Student: The target is the sporulation-specific cell division protein SsgB from Streptomyces.

Its sequence is: MVNQHPLPEEGVREPSGAIALSVTAHMVMGRTRTVPVTVRFSYDRLEPFTMLLELPRPDGSGSARWSFARDLLQSGLHRASGEGDVRIWPPCRCNDRPDARLFLRDRTGSVLLDVPSQPLREWLVRTWVAVPPGEENQWIDWDVLVGRLLDGR

The starting binder is: MSNFKIYAYLWEDEDGDEIVIVGEDEDGEEVLGYLDEDGNIVEVTDDEDKEKVEAFLEAIEAQ

The two are predicted to dock like this:
């Protein structure tokens, strides 16, 4: 039995089971003040409608995580999208903001992130090559789902 | 100066929700802002808008 896990951090980050991107984003702390952070975006074929965003917590206690629709990210790269805890705006040339802006909220607080849009677009293309839009249901692992139903009785 | 800490709040009302930014200037005085349609931070300078934001902040503090 062989586990297909991501390669070590300094090597290629092409995971056998997940499609991931690590990118330097900027946490917005004021009108002109930002702090660089490394953000991880990942897509699992077995959860084909969603994606995961991981952001290191400032206190070192691990990562904050947001799960939301892949289609939401696509929409947000073109127009203001989302509601509630996840909001996405495209780059705004008129205000000299070349990055996508993400609003993310959890129980501990809120954050604004400026993320380079080109790596996000390229990563989305990789996810679409793996699981094309409209074909997501073909990737649901029915054997695992049925197994959980039988175990849960 | 526009260097302030941002703690964003989600203001939910019957017509949707808004993101309000609360910060402090160099003297520790509260500075209010919001995100516009393009996701840009706009400082609240209009007295009517200030009253709306302050009422919202008081409401969440009362909870």
């Amino acid at each position: 039995m062989v586990n297909q896990h991501p390669l070590p951090e300094e090597g290629v980050r092409e995971p056998s089971g997940a499609i991931a991107l690590s990118v330097t984003a900027h946490m917005v702390m004021g009108r002109t003040r930002t702090v660089p952070v490394t953000v991880r975006f990942s897509y699992d074929r077995l959860e084909p409608f969603t994606m995961l965003l991981e952001l290191p917590r400032p206190d070192g206690s691990g990562s904050a995580r947001w799960s939301f629709a892949r289609d939401l990210l696509q929409s947000g790269l073109h127009r203001a999208s989302g509601e509630g805890d996840v909001r996405i705006w495209p780059p705004c040339r008129c205000n000299d903001r070349p990055d996508a802006r993400l609003f993310l909220r959890d129980r501990t607080g809120s954050v604004l992130l400026d993320v380079p849009s080109q790596p996000l677009r390229e990563w989305l293309v990789r996810t679409w090559v793996a699981v094309p839009p409209g074909e997501e249901n073909q990737w649901i692992d029915w054997d695992v789902l049925v197994g959980r139903l039988l175990d849960g009785r | 100066m526009s260097n302030f800490k941002i703690y964003a709040y989600l203001w939910e009302d019957e017509d949707g929700d808004e993101i309000v930014i609360v910060g402090e200037d160099e003297d520790g005085e509260e500075v209010l802002g919001y995100l516009d349609e393009d996701g840009n931070i706009v400082e609240v300078t209009d007295d009517e808008d200030k009253e709306k934001v302050e009422a919202f902040l008081e409401a969440i503090e009362a909870q």

Every structure and effect described here comes from a computer prediction of the interface, not from measurement.

The first design changes N to Q at position 3, L to Q at position 10 and D to Q at position 38. What happens?

Tutor: The binder's N3 grazes target R33, L10 rests on target G84 and R105, and D38 touches target C92 and makes a backbone hydrogen bond to R97. The design ranks about the same, so the start remains our baseline. Q38 keeps both contacts, suggesting its charge is dispensable, while Q10 only brushes target R105.

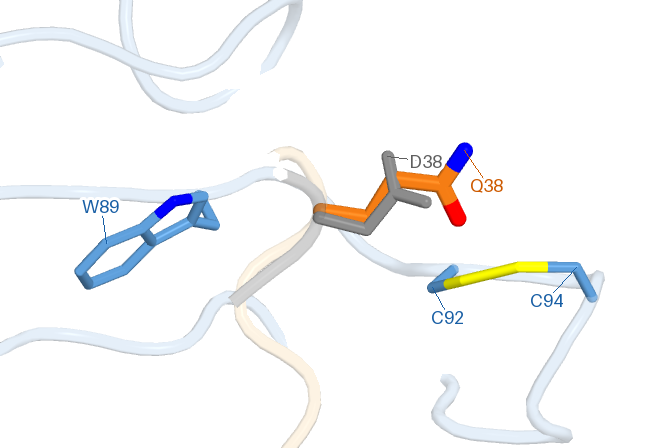
D to Q at position 38 near target W89, C92 and C94, with the old side chain gray, the new one orange and target residues blue. Here and below, any dashes link polar atoms that lie close in one sampled model; the text counts only contacts that most of the models share.

Student: What about S to K at position 2, D to N at position 17 and G to L at position 39?

Tutor: S2 has no steady partner, D17 forms a salt bridge with target R87, and G39 makes a backbone hydrogen bond to target R101. The design is predicted to bind far worse and cannot be placed reliably. Asparagine removes the bridge's negative charge, and leucine may crowd a close backbone approach.

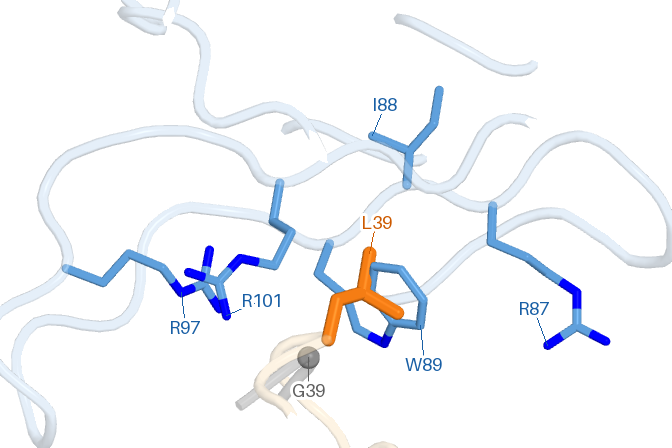
G to L at position 39, overlaid on the baseline pose near target W89, R97 and R101.

Student: And D to K at position 17, I to V at position 19 and G to N at position 39?

Tutor: D17 and G39 engage target R87 and R101, while I19 lies against target W89 and F103. This ranks far lower, with no dependable pose. Lysine may repel R87, and asparagine may be too large to replace glycine.

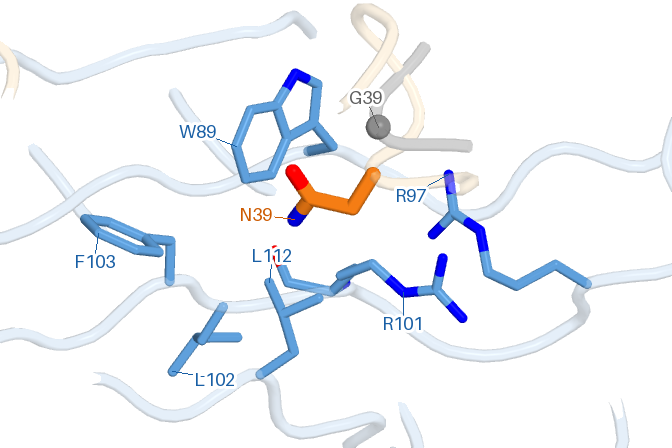
G to N at position 39, overlaid on the baseline pose near target W89, R101 and L112.

Student: How about A to M at position 8, L to Y at position 35 and E to G at position 37?

Tutor: In the first strand, A8 touches target F103 and makes a backbone hydrogen bond to S110. In the third, L35 covers target W89 and L112, while the loop's E37 skims target A80 and W89. The mutations are expected to hurt greatly. The placement is uncertain, but methionine and tyrosine could overfill this hydrophobic patch.

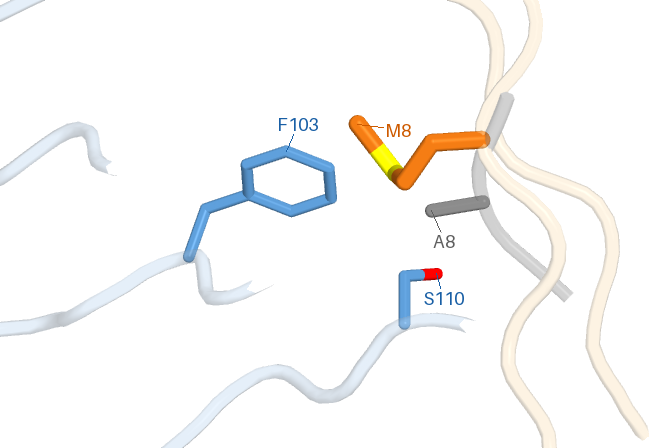
A to M at position 8, with target F103 and S110.

Student: What comes of D to R at position 17, E to A at position 37 and G to L at position 39?

Tutor: D17 pairs with target R87, E37 makes only glancing contact, and G39 bonds to target R101. Predicted binding is much worse, without a trustworthy pose. Charge repulsion at 17 and crowding at 39 are both plausible.

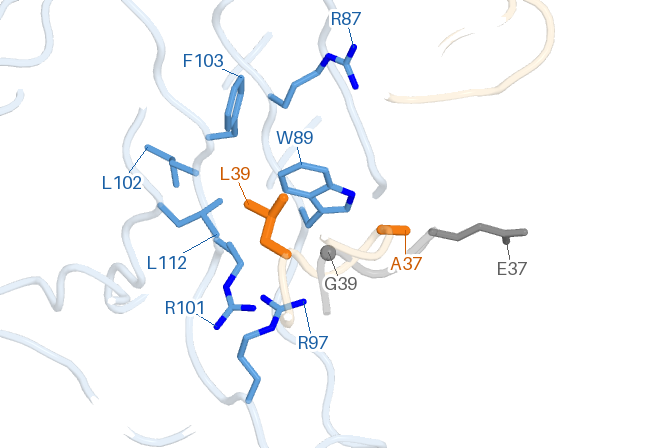
G to L at position 39 and E to A at position 37, overlaid on the baseline pose near target W89 and R101.

Student: And N to S at position 3 with I to V at position 19?

Tutor: N3 brushes target R33, and I19 meets target W89 and F103. The ranking is essentially unchanged, and the baseline stays. V19 keeps target F103 and trades W89 for R87, while D38 loses target C92. A slightly smaller hydrophobic residue seems tolerable here.

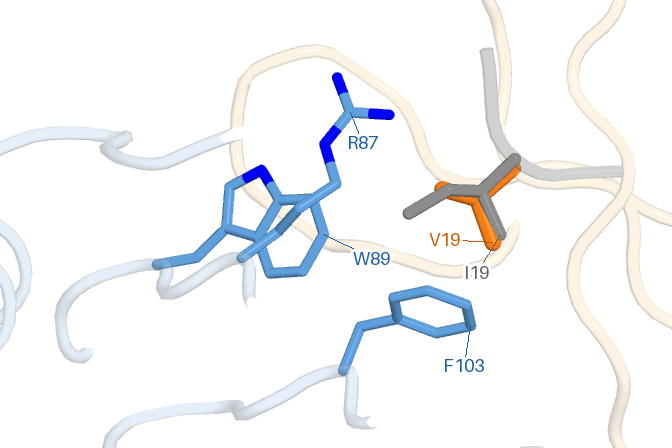
I to V at position 19, with target R87, W89 and F103.

Student: What of D to E at position 17 with I to A at position 19?

Tutor: These second-strand residues hold target R87 and the W89 and F103 rings, respectively. The design ranks lower, and its pose is unclear. Glutamate preserves the charge, so alanine's loss of hydrophobic surface is the likelier cause.

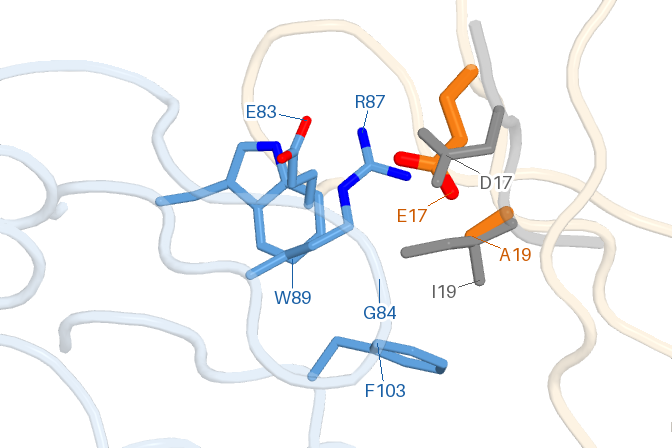
D to E at position 17 and I to A at position 19, with target R87, W89 and F103.

Student: How about L to Y at position 10, I to L at position 21, L to H at position 35 and G to A at position 39?

Tutor: L10 meets target G84 and R105, I21 grazes target L112, L35 covers target W89 and L112, and G39 bonds to target R101. This ranks far lower, with no reliable placement. Polar histidine or even a methyl group at 39 might disturb the fit, but the effects cannot be separated.

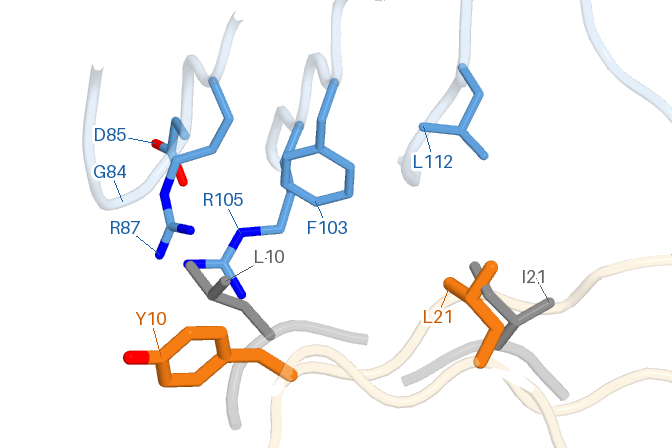
L to Y at position 10 and I to L at position 21, overlaid on the baseline pose near target G84, R105 and L112.

Student: And D to G at position 17, I to P at position 21, L to R at position 35 and D to N at position 38?

Tutor: The old residues reach target R87, L112, W89, C92 and R97 between them. The design is predicted to bind far worse, leaving its contacts uncertain. Proline may break the strand, arginine brings charge to a hydrophobic patch, and glycine cannot form the salt bridge.

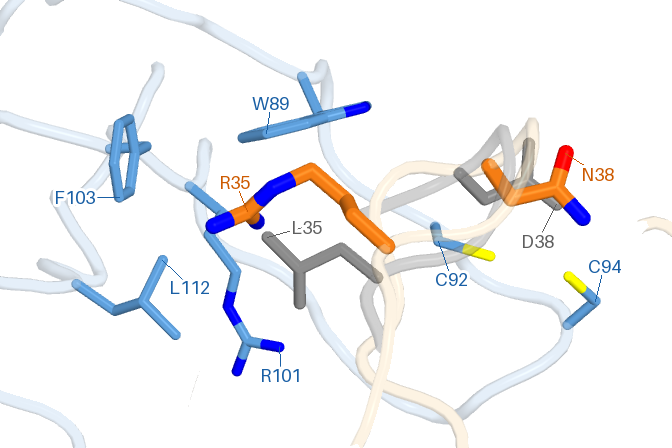
D to N at position 38 and L to R at position 35, overlaid on the baseline pose near target W89, C92 and L112.

Student: What about A to R at position 8, L to I at position 10, E to L at position 37 and N to P at position 40?

Tutor: A8 and L10 contact the target around F103 and R105, and E37 skims its W89. N40 touches target N95 and hydrogen-bonds to R97. These mutations are expected to hurt badly, and no clear pose emerges. Arginine may be repelled by the target's arginines, and proline may distort the fourth strand.

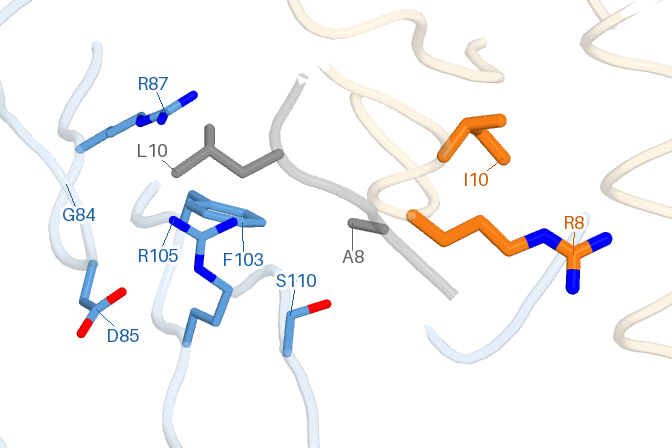
A to R at position 8 and L to I at position 10, with target R87, F103 and R105.

Student: And I to R at position 6, L to K at position 10, L to G at position 35 and G to L at position 39?

Tutor: I6 lies along target V28, M29 and G30, and the others' target partners include R105, W89 and R101. The design ranks far lower and lacks a credible pose. Losing three hydrophobic side chains while adding bulk at 39 probably undermines several contacts together.

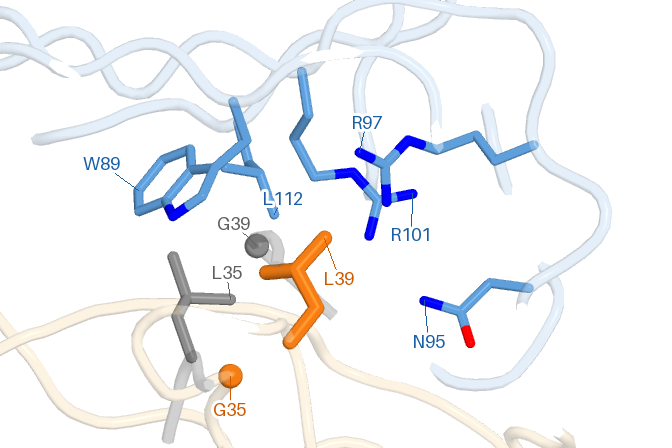
G to L at position 39 and L to G at position 35, with target W89, R101 and L112.

Student: How do D to E at position 38 and N to K at position 40 fare?

Tutor: Both old residues hydrogen-bond to target R97, and they touch its C92 and N95, respectively. Predicted binding is worse. The new contacts are uncertain, though lysine beside that arginine could be repulsive.

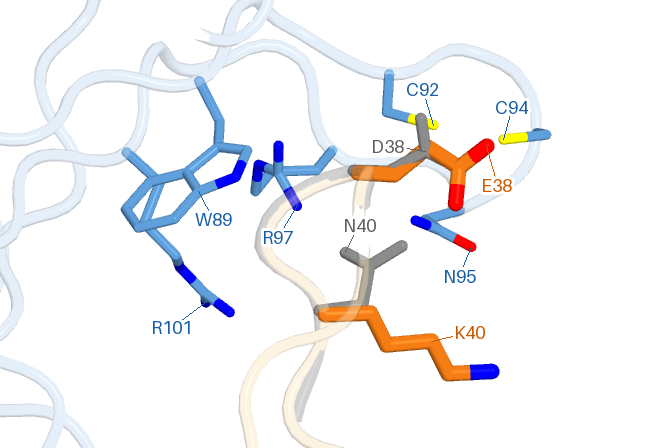
D to E at position 38 and N to K at position 40, with target C92, N95 and R97.

Student: What about F to L at position 4, I to S at position 6 and A to V at position 8?

Tutor: F4 grazes target M29 and G30, I6 covers target V28 through G30, and A8 meets target F103 and S110. This ranks higher and becomes the baseline. In a shifted pose, V8 nestles against target F103, S110, V111 and L112, and S6 hydrogen-bonds to target M29's backbone. L4 has no steady contact, and D38 loses target C92. The broader packing and new bond may both contribute.

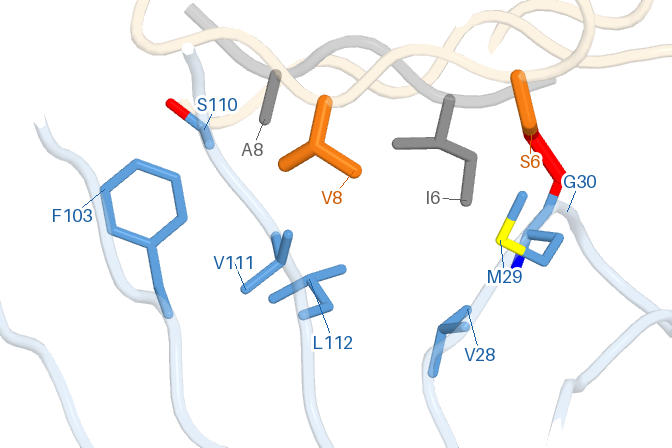
A to V at position 8 and I to S at position 6, with target M29, F103, S110, V111 and L112.

Student: And S to Y at position 2, V to E at position 8 and N to E at position 40?

Tutor: S2 is free of the target, V8 sits on its F103 patch, and N40 bonds to its N95 and R97. The design is predicted to bind worse. E8 forms salt bridges with target R87 and R105, and E40 with target R97, but the pose shifts and S6 loses its packing against target M29. The charge pairs apparently cannot replace the lost packing.

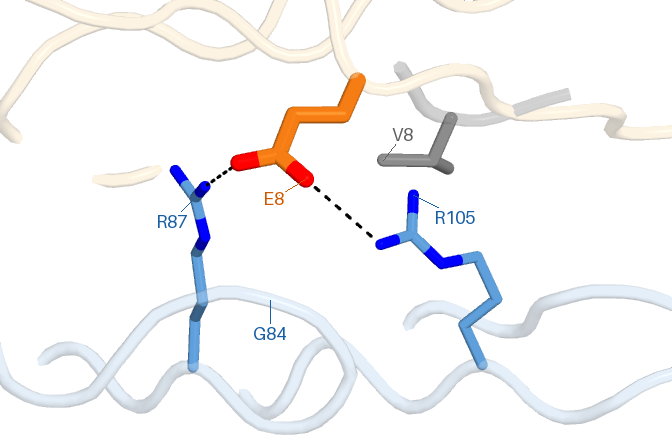
V to E at position 8 near target G84, R87 and R105, with the old binder overlaid on the new pose.

Student: What of I to V at position 19 with E to K at position 43?

Tutor: I19 contacts target W89 and F103, and E43 forms a salt bridge with target R31. This ranks lower. V19 retains only target F103, and K43 scarcely reaches target R31. Since valine is tolerated in the starting binder, the charge reversal is the likelier cause.

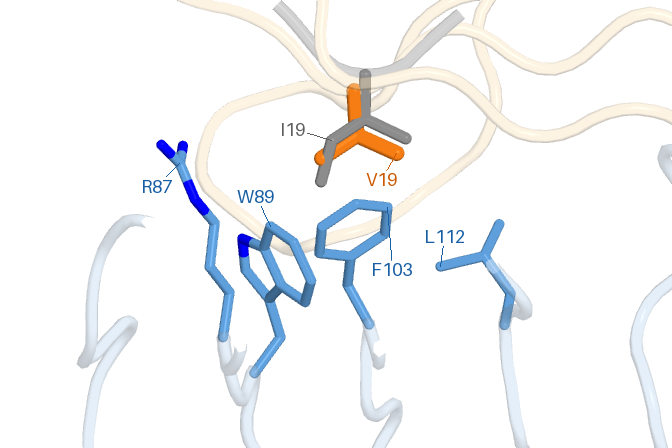
I to V at position 19, with target R87, W89, F103 and L112.

Student: How about D to E at position 17, V to L at position 20, I to L at position 21 and G to Y at position 23?

Tutor: D17 pairs with target R87, V20 has no steady partner, I21 brushes target G30 and L112, and G23 grazes target M29. The mutations are expected to help, and all enter the baseline. Y23 leans on target G30 and R31, L21 on target L112, and E17 adds packing to its salt bridge. I41 gains target G30, though E43 loses its bridge. Fuller contact along the second strand probably explains the gain.

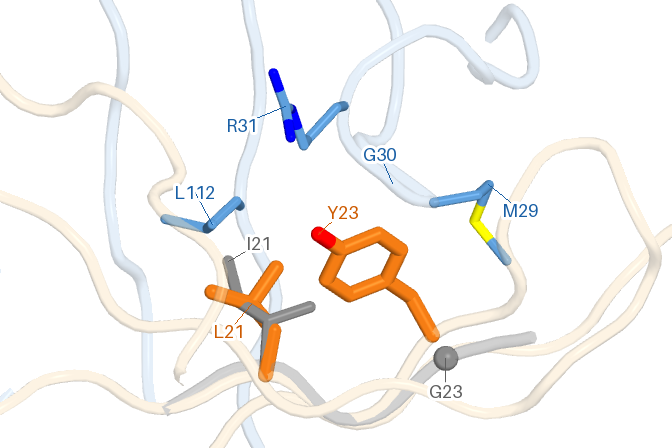
G to Y at position 23 and I to L at position 21, with target M29, G30, R31 and L112.

Student: And V to R at position 8 with I to V at position 41?

Tutor: V8 fits against target F103 and S110 through L112, and I41 against target G30 and R31. The design ranks far lower. The pose moves, R8 lies near the like-charged target R87, and V41 only skims target R101 and L112. S6, L10 and L21 lose packing contacts, so repulsion and poorer fit likely combine.

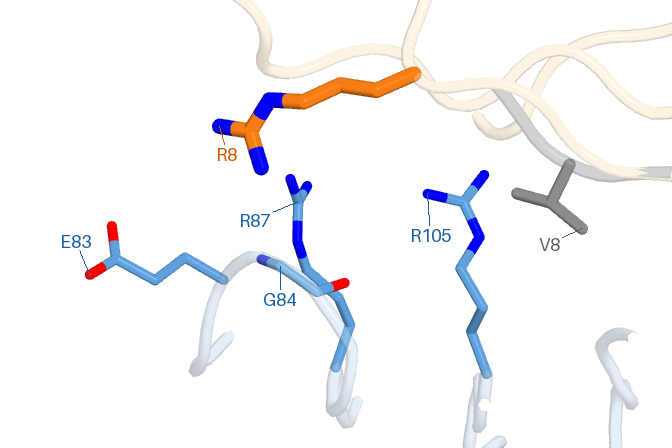
V to R at position 8 near target R87 and R105, with the old binder overlaid on the new pose.

Student: What about E to H at position 18 and G to A at position 33?

Tutor: Neither old residue contacts the target steadily. The design is predicted to bind better and becomes the baseline. The replacements also stay clear, while E43 regains its bridge to target R31 and I41 loses target G30. Alanine might steady the third strand, but the contacts give no clear explanation.

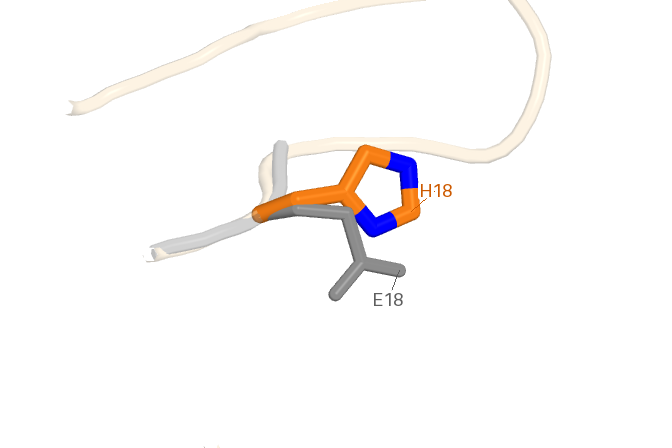
E to H at position 18, with no target residue close enough to draw.

Student: And M to S at position 1, N to D at position 3 and V to I at position 53?

Tutor: M1 and N3, in the opening loop, and V53, in the helix, have no steady target partners. This ranks higher and is carried forward. The new residues have none either, and L21 moves from target L112 to G30. The contacts leave this gain unexplained.

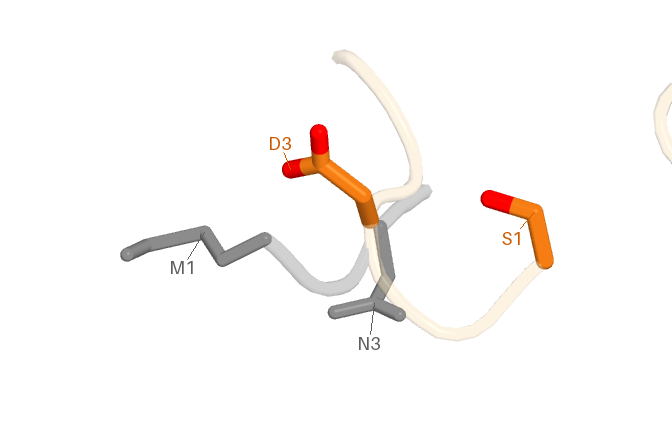
M to S at position 1 and N to D at position 3, with the old binder overlaid on the new pose and no target residue close enough to draw.

Student: Which design ranks highest overall?

Tutor: That one, which is predicted to bind far better than the start, with a confidently modelled interface.

Its sequence is: SSDLKSYVYLWEDEDGEHILLVYEDEDGEEVLAYLDEDGNIVEVTDDEDKEKIEAFLEAIEAQ

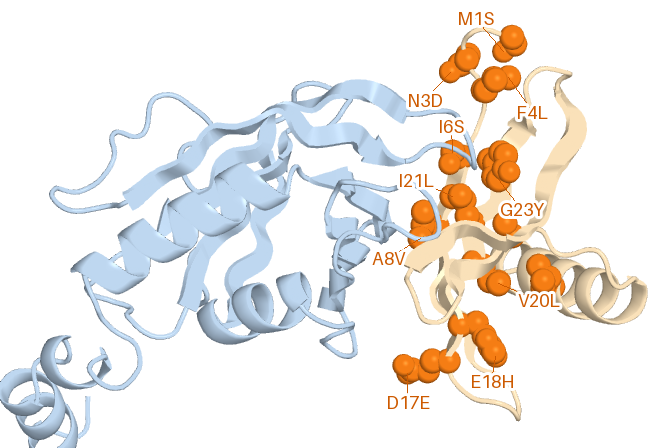
The whole final complex, with the target pale blue, the binder pale orange and side chains that differ from the start as orange spheres.

Student: So what does SsgB want from a binder?

Tutor: The predictions favor moderately sized hydrophobic residues, the binder's V8, I19 and L35, over target W89, F103 and L112, with L10 alongside. They favor acidic residues at 17 and 43, facing target R87 and R31. Along the target's M29 to R31 loop, they favor S6 and Y23 for hydrogen bonds to its backbone, with L21 and I41 adding packing. The binder's D38, G39 and N40 supply hydrogen bonds to target N95, R97 and R101.

They disfavor designs with long or charged residues at 8, positive charge at 17, 40 or 43, alanine at 19, or proline in a strand. Every design replacing L35 or G39 also ranks far lower. Because the mutations always come in groups, each of these preferences remains an inference.